The target is a DUF559 domain-containing protein from Sphingomonadales, possibly one domain of it: MRRDMPEPERRLWQELRGSRLGGFKFRRQVVIGNRIVDFFCPAKGLVIEVDGDTHDPEEDTKRDMAMFRDHAFTTLRFTNHQVIRNLDGVLEKLKSVLDETADRWPSGSNHHPQTPSSEEEGAF

The starting design is a 64-residue minibinder: QEDEPLSEKEKELYKKSFFNFLRENGKGKSKKEKIEIFENFLKQNDIDPENVKFYKELIEPYKQ

This is the structural model for those sequences.
């Protein structure tokens, strides 16, 4: 028996895969830092999360702030309800953000400690 | 998206995420132990197969 992606994530992914939304490439289930994000647009430094029933808003806020602090990646969050009941609205909001965000490859890479990068590789 | 190869910019990002993971979760541990922790993390979280493939190729030289 095959496991299926949760329905809200599956619906959103069907619209994002293959660069179908405005030509912007998204990846699904991506490791960034020590986290796994639902969707990620590398060209814009944009993380998309579909909130499940068990999420903690305070923890979500801390994670989103860290994502921006550490990588300069912005997080957009949508609820399961929004994706299931108002997918067109989710896509319109997402498209608006993508269009308004400057094309940057990915902006978080400018904040990596590249000058003293040997410390990070040394800690390997 | 699973079919599309990773760009060089994406590879750089994911490589830095890997080292950040090891720094946060592997302090004081041997290289072998750090790799095992990361591999378990990938298994436990059903990470995208293309990203798993990238990480396996990234860490292979260090498993010798």
């Amino acid at each position: 028996m095959r496991r299926d992606m949760p329905e809200p994530e599956r619906r959103l992914w069907q619209e994002l895969r293959g660069s179908r939304l405005g030509g912007f490439k998204f990846r699904r289930q991506v490791v960034i830092g020590n986290r796994i994000v639902d969707f990620f647009c590398p060209a814009k430094g944009l993380v998309i999360e579909v909130d499940g029933d068990t999420h903690d808003p305070e923890e979500d806020t801390k994670r989103d702030m860290a994502m921006f602090r550490d990588h300069a990646f912005t997080t957009l969050r949508f609820t399961n309800h929004q994706v299931i009941r108002n997918l067109d609205g989710v896509l319109e909001k997402l498209k608006s953000v993508l269009d308004e965000t400057a094309d940057r490859w990915p902006s978080g890479s400018n904040h990596h400690p590249q000058t003293p990068s040997s410390e990070e590789e040394g800690a390997f | 998206q699973e079919d599309e190869p990773l760009s060089e910019k994406e590879k750089e990002l994911y490589k830095k995420s890997f080292f950040n993971f090891l720094r946060e979760n592997g302090k004081g541990k041997s290289k072998k132990e750090k790799i095992e922790i990361f591999e378990n993390f990938l298994k436990q979280n059903d990470i995208d197969p293309e990203n798993v493939k990238f990480y396996k190729e990234l860490i292979e030289p260090y498993k010798q």

The site includes a target strand running from Arg27 to Ile32, charged at one end and hydrophobic at the other, together with Ile36, Phe40, Pro42, Phe73 and Trp105. The binder's first helix touches much of this surface, while side chains from all three of its helices gather around the target's terminal Phe124. All structures here, and all verdicts on binding, are computed rather than measured.

What is the effect on binding of changing the binder's leucine 22 to glutamate and tyrosine 62 to arginine?

Prediction: Negative, and strongly so. Leu22 in the first helix and Tyr62 in the third both rest against target Phe124, whereas the variant cannot be placed reliably on the target. Two charges probably make poor surroundings for that nonpolar ring. The starting design stays.

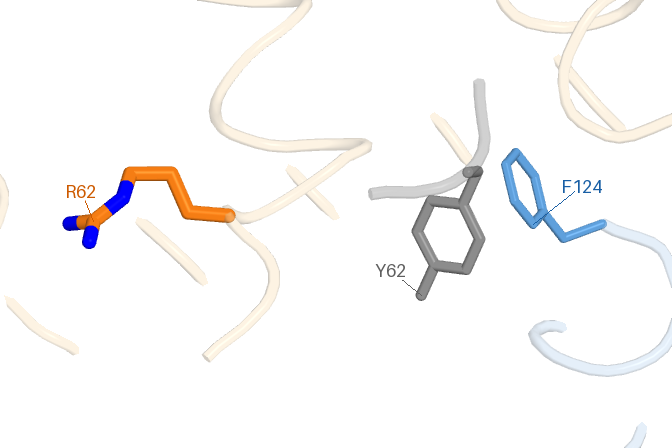
Tyrosine 62 to arginine near target Phe124, overlaid on the earlier pose, with the old side chain gray, the new one orange and the target blue. These views use one predicted model apiece and draw its polar contacts as dashes; the description keeps to bonds found in a majority of the models.

Is a variant with glutamine 1 to leucine and asparagine 25 to threonine likely to gain or lose affinity?

Prediction: Likely neither, and it is not kept. The binder's terminal Gln1 only grazes target Arg17, as first-helix Asn25 does target Asn34. Neither replacement makes a lasting contact, so there seems to be little at stake.

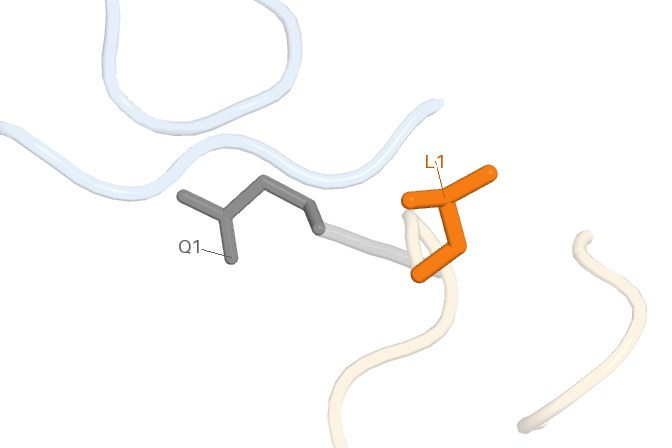
Glutamine 1 to leucine, with the old binder overlaid on the new pose and no target residue near enough to draw.

If the best design so far acquires glutamine 1 to asparagine and phenylalanine 19 to histidine, which way does binding move?

Prediction: Probably nowhere. Asn1 forms a backbone hydrogen bond with target Lys25, while His19 in the first helix gives up the packing of Phe19 against target Glu121 and Phe124. The gain and loss may cancel, or both may be minor. Neither substitution is retained.

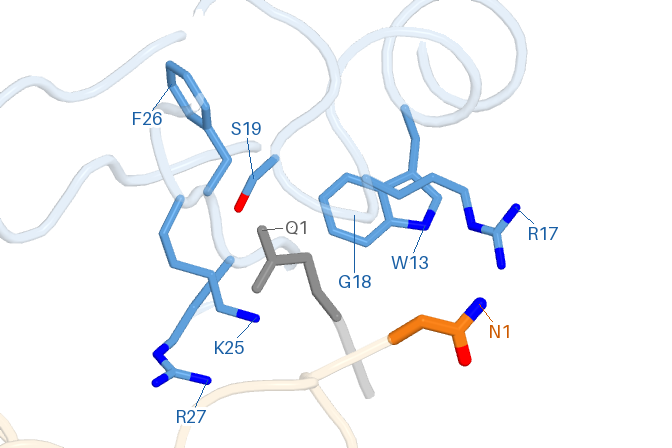
Glutamine 1 to asparagine, with target residues including Arg17, Lys25 and Arg27.

Is the design a better or worse binder after tyrosine 14 to isoleucine and phenylalanine 21 to arginine?

Prediction: It binds far worse, and the pair is dropped. These first-helix rings lie against the target, Tyr14 on Val30 and Phe21 on Asn34. Without them, no dependable binding arrangement emerges. Isoleucine has less reach and arginine adds charge, so either could spoil the fit.

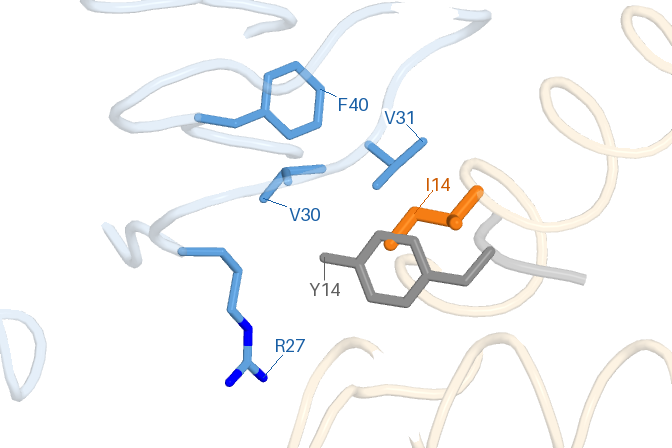
Tyrosine 14 to isoleucine beside target Arg27, Val30, Val31 and Phe40.

Does changing leucine 6 to glutamine and asparagine 51 to glycine strengthen or weaken the complex?

Prediction: It weakens it, so the starting design stands. Leu6 in the opening loop leans on target Arg27, and Asn51 in the third helix brushes target Gln29, Val30 and Val31. The variant's placement is uncertain. Lost leucine packing could be responsible, as could glycine's tendency to loosen a helix.

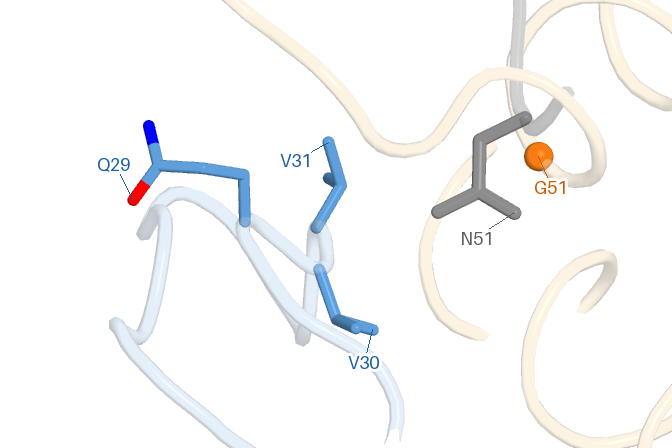
Asparagine 51 to glycine beside target Gln29, Val30 and Val31.

Could you advise whether lysine 31 to isoleucine with isoleucine 47 to tyrosine loosens or tightens the binder's grip?

Prediction: Neither; the grip is essentially unchanged. Position 31 in the binder's second helix loses contact with target Phe124. In the following loop, Tyr47 keeps isoleucine's contacts with target Val31 and Ile36 and adds Gln29, while binder Asp48 gains a salt bridge to target Arg27. These additions bring no net benefit, and the variant is set aside.

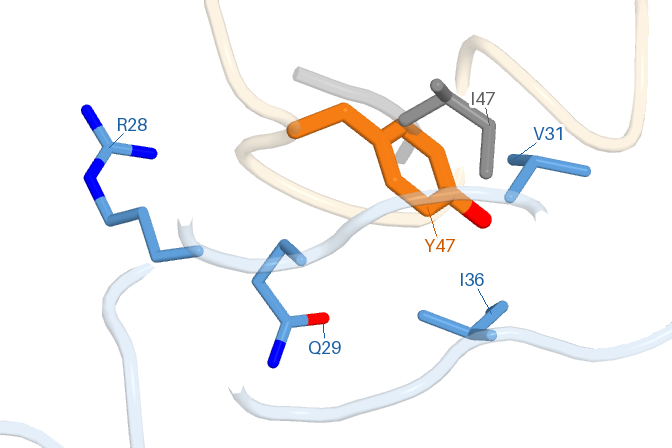
Isoleucine 47 to tyrosine among target Arg28, Gln29, Val31 and Ile36.

What is the effect on binding, of lysine 9 to phenylalanine and aspartate 48 to asparagine?

Prediction: Positive. Lys9 in the first helix touches only target Trp105, but Phe9 also reaches Pro42, Phe73 and Arg104, a largely nonpolar patch that should suit a ring. In the loop, Asp48 hardly meets target Arg28 and Gln29, whereas Asn48 hydrogen-bonds to the backbone of both; its amide can donate a hydrogen bond, as a carboxylate cannot. Elsewhere, binder Glu2 pairs with target Arg17, and binder Tyr55 leaves target Val31. Either substitution could supply the gain, and both are carried forward.

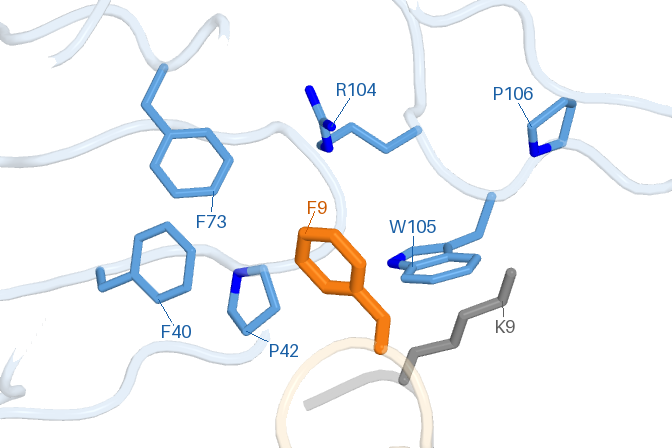
Lysine 9 to phenylalanine, with target residues including Pro42, Phe73, Arg104 and Trp105.

Is affinity likely to rise or fall with glutamate 4 to glutamine and serine 17 to glutamine?

Prediction: Likely to fall sharply. Gln4 in the opening loop keeps a backbone hydrogen bond to target Arg27 but leaves Lys25. Gln17 in the first helix still bonds to the backbone of target Gly33, yet the binder shifts, its Phe9 losing target Phe73 and Arg104. A longer side chain may not fit where serine sits, though this pair cannot establish that. Both are discarded.

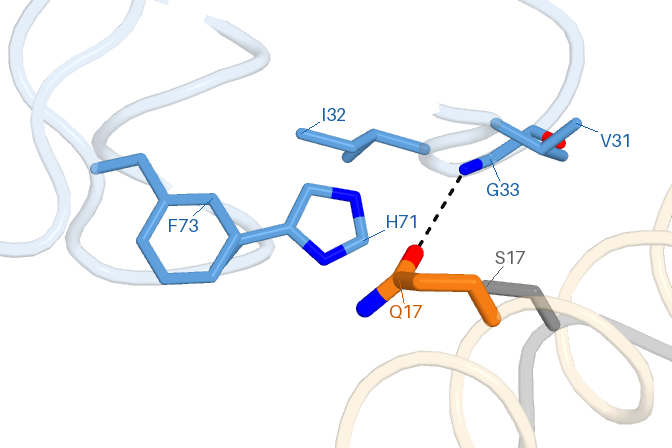
Serine 17 to glutamine near target Val31, Ile32, Gly33, His71 and Phe73.

Suppose the best design so far takes on asparagine 20 to phenylalanine and aspartate 46 to glutamine. Where does binding go?

Prediction: It most likely stays flat. Phe20 in the first helix settles against target Gly33 and Asn34, which Asn20 only skims. Loop residue 46 trades a salt bridge with target Arg28 for packing against Arg3. Added surface contact may offset the lost charge pair, and neither substitution is adopted.

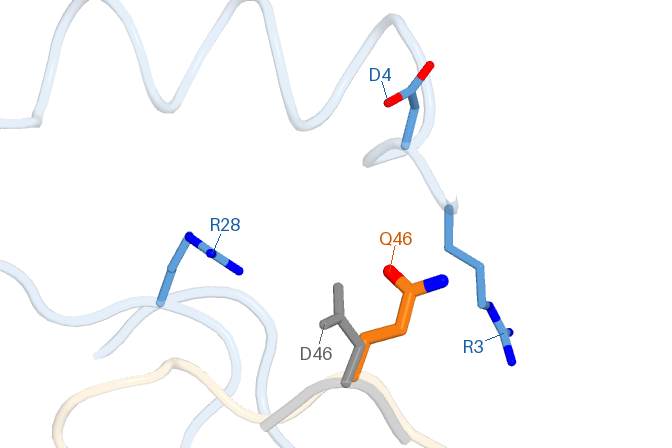
Aspartate 46 to glutamine near target Arg3, Asp4 and Arg28.

After proline 5 to glutamate and phenylalanine 19 to leucine, does the variant bind better or worse than the best design so far?

Prediction: It binds worse and is not kept. Binder positions 4 and 5 both lose backbone hydrogen bonds to target Arg27, perhaps because proline no longer stiffens the loop. Leu19 also fails to maintain the contacts with target Glu121 and Phe124, although the earlier histidine variant loses those without a net penalty.

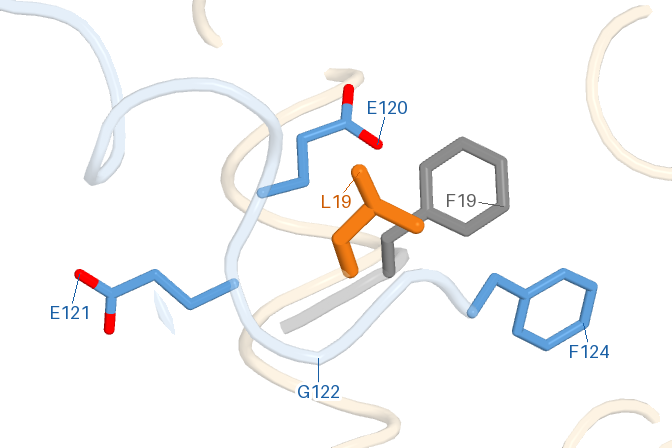
Phenylalanine 19 to leucine near target Glu120, Glu121, Gly122 and Phe124.

Do phenylalanine 19 to tyrosine and leucine 22 to isoleucine strengthen or weaken the complex?

Prediction: They strengthen it, and both join the best design so far. These first-helix residues stay against target Phe124, and binder Ile35 now meets it too. A few contacts fade, including that of binder Leu13 with target Ile32. Preserving aromatic and hydrophobic character while adjusting shape may improve the fit around Phe124, but the contacts explain the gain only partly.

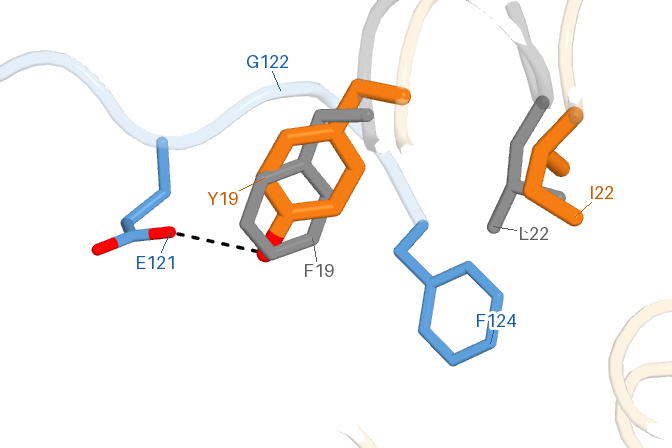
Phenylalanine 19 to tyrosine and leucine 22 to isoleucine beside target Glu121, Gly122 and Phe124.

Could you say whether phenylalanine 18 to arginine and tyrosine 19 to lysine weaken or strengthen the grip?

Prediction: They weaken it greatly. Both first-helix rings contact target Phe124, and with flexible, positively charged side chains in their place, no convincing complex forms. As with the charges at binder positions 22 and 62, this suggests that Phe124 needs mostly nonpolar neighbors. The rings stay.

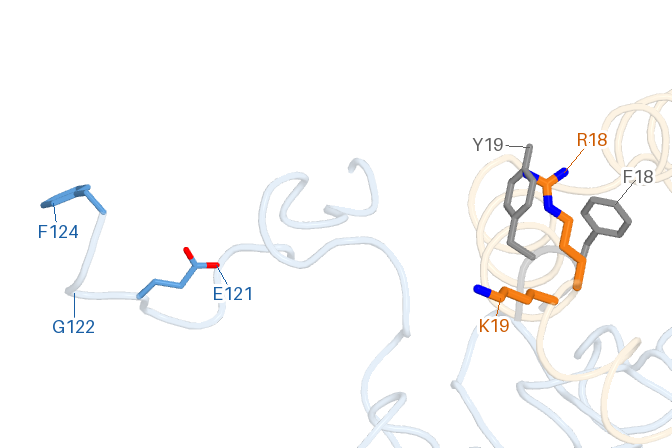
Phenylalanine 18 to arginine and tyrosine 19 to lysine beside target Glu121, Gly122 and Phe124.

What effect do glutamate 4 to lysine and tyrosine 62 to phenylalanine have on binding?

Prediction: Neutral. Lys4 gives up the loop's packing on target Lys25 and makes only glancing contacts, while binder Arg23 and Glu50 gain salt bridges to target Glu120 and Arg27, respectively. Phe62 meets target Phe124 just as tyrosine does, suggesting that the hydroxyl is dispensable. The variant is not carried forward.

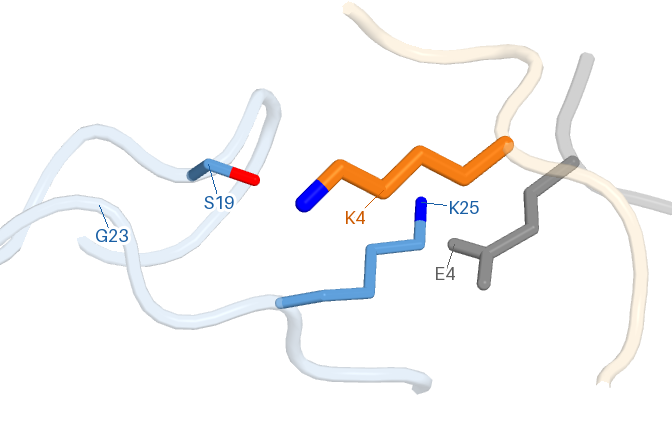
Glutamate 4 to lysine near target Ser19, Gly23 and Lys25.

Is a variant with leucine 42 to serine and glutamate 50 to glutamine likely to gain or lose affinity?

Prediction: Likely to lose a great deal, and it is dropped. Leu42 in the second helix and Glu50 in the third scarcely reach the target. Gln50 gains a hydrogen bond to target Arg27, but Ser42 makes no stable contact, and binder Ser17 and Phe41 each lose an interaction with target Val31. The damage may be indirect, with leucine needed to support the binder's own fold.

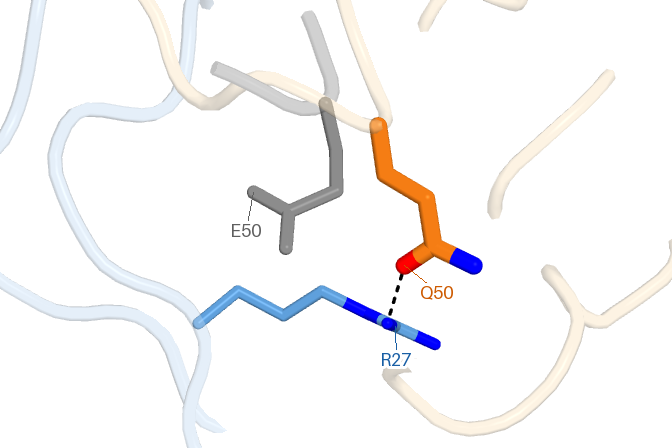
Glutamate 50 to glutamine beside target Arg27.

If the best design so far acquires lysine 15 to asparagine and tyrosine 19 to histidine, in which direction does binding move?

Prediction: Steeply downward, most likely. First-helix Lys15 forms a salt bridge with target Glu121 and Tyr19 touches Phe124; neither replacement holds on. Binder Phe18, Ile22 and Ile35 lose Phe124 as well, so the target's tail appears to slip away. Histidine 19 is tolerated in an earlier variant, which points to Asn15, the combination or the changed background. Neither substitution is kept.

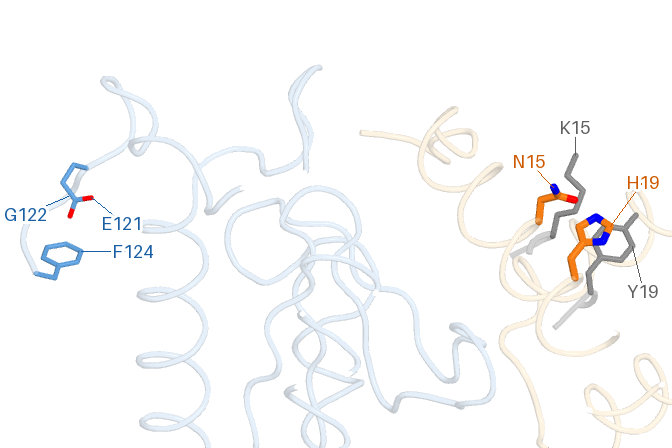
Lysine 15 to asparagine and tyrosine 19 to histidine near target Glu121, Gly122 and Phe124.

Does the design bind better or worse with glutamate 12 to leucine and lysine 31 to tyrosine?

Prediction: It binds worse. First-helix Glu12 grazes target Pro116 and second-helix Lys31 lies against Phe124, but neither new residue engages steadily. Binder Lys15, Tyr19 and Ile22 also lose contacts with the target's tail. Since the isoleucine 31 variant holds its ground, this wider loosening is a likelier cause than the missing lysine contact alone. The pair is left behind.

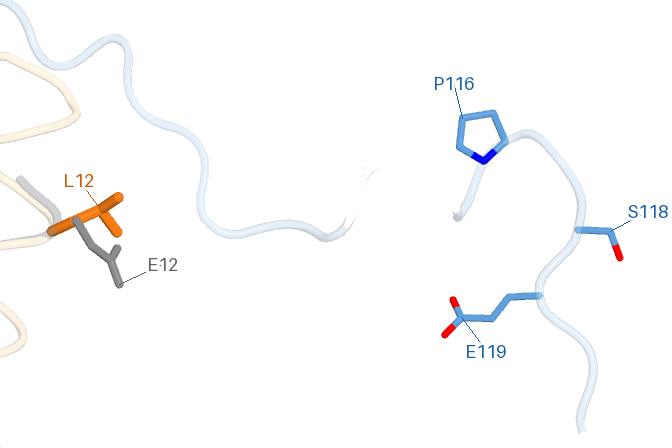
Glutamate 12 to leucine near target Pro116, Ser118 and Glu119.

Is the complex strengthened or weakened by glutamate 10 to phenylalanine and aspartate 46 to glutamine?

Prediction: Greatly weakened, with no trustworthy placement on the target. First-helix Glu10 pairs with target Arg27 and touches Pro42, while loop Asp46 pairs with Arg28. Glutamine 46 is tolerated in an earlier pairing, so the likely trouble is replacing Glu10, or leaving both arginines without these partners. Both acids stay.

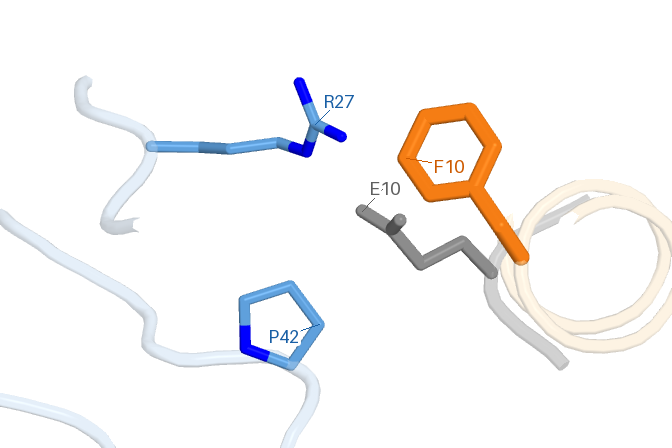
Glutamate 10 to phenylalanine, overlaid on the earlier pose beside target Arg27 and Pro42.

Could you advise whether asparagine 45 to phenylalanine and asparagine 48 to aspartate tighten or loosen the grip?

Prediction: They loosen it. In the binder's loop, Phe45 keeps contact with target Ile36 but lacks Asn45's backbone hydrogen bond to Gln29. Asp48 bonds to target Arg28 and Gln29 through its backbone, without asparagine's side-chain bonds, and binder Ile47 leaves target Val31. The loop seems to match the strand less well, and both asparagines remain.

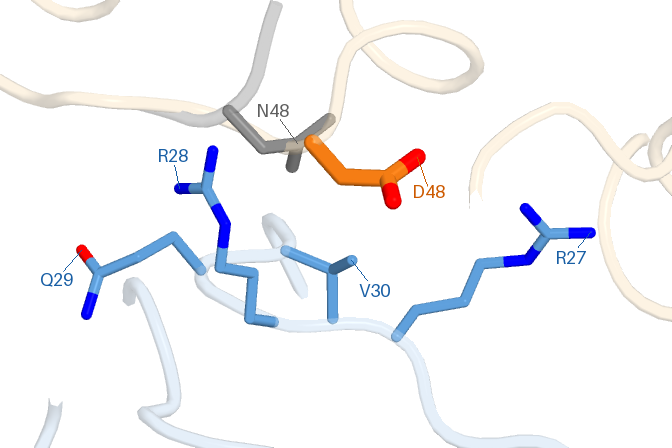
Asparagine 48 to aspartate along target Arg27, Arg28, Gln29 and Val30.

What is the effect on binding, of phenylalanine 41 to tryptophan and asparagine 51 to leucine?

Prediction: Positive, and strongly so. Trp41 in the second helix sets a larger ring against phenylalanine's partners, target Val31 and Ile36. Leu51 in the third helix presses on target Val30 and Val31, which asparagine only brushes. Among other adjustments, binder Leu13 regains target Ile32, binder Lys34 bonds to the backbone of target Ala123, and binder Lys15 loses its salt bridge. Fuller coverage of the hydrophobic strand plausibly explains the gain, though neither substitution is tested alone. Both are kept.

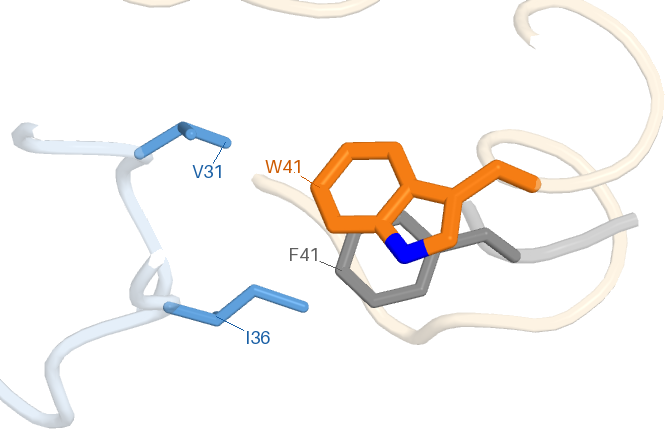
Phenylalanine 41 to tryptophan beside target Val31 and Ile36.

The best design overall is: QEDEPLSEFEKELYKKSFYNFIRENGKGKSKKEKIEIFENWLKQNDINPELVKFYKELIEPYKQ

It carries lysine 9 to phenylalanine, phenylalanine 19 to tyrosine, leucine 22 to isoleucine, phenylalanine 41 to tryptophan, aspartate 48 to asparagine and asparagine 51 to leucine. Its interface is modelled with confidence, and it is predicted to bind far better than the starting design.

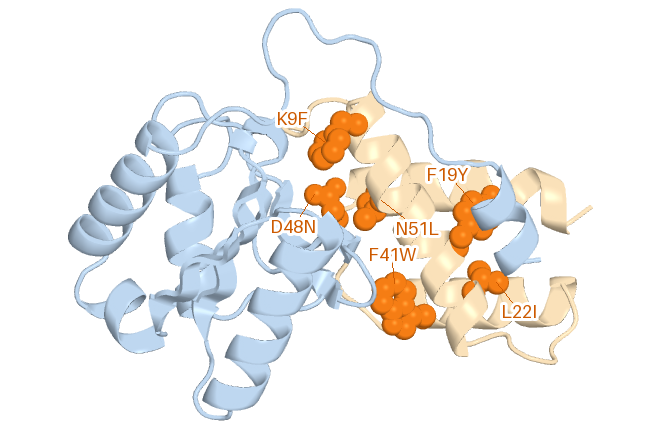
The whole final complex, with the target pale blue, the binder pale orange and the side chains that differ from the start as orange spheres.

What does this target want from a binder?

The predictions favor hydrophobic coverage of three areas. Target Val30, Val31 and Ile36 suit substantial nonpolar side chains, here binder Trp41 and Leu51 alongside Tyr14 and Ile47. The patch at target Pro42, Phe73 and Trp105 suits an aromatic residue at binder position 9. Target Phe124 suits a cluster of rings and branched side chains, built from binder Phe18, Tyr19, Ile35 and Tyr62, with Ile22 next door on target Ala123. At the strand's polar end, the favored design places the acids Glu10 and Asp46 opposite target Arg27 and Arg28, and offers the amide of Asn48 to the target backbone.

Because the substitutions come in pairs, the cautions are inferences. The predictions argue against replacing the hydrophobic residues around target Phe124 with charged ones, enlarging binder Ser17, removing both of those acids, or giving up binder Pro5 and Leu42, which may help hold the contacting residues in place. Extra contacts alone do not assure better predicted binding, particularly when existing ones are lost in exchange.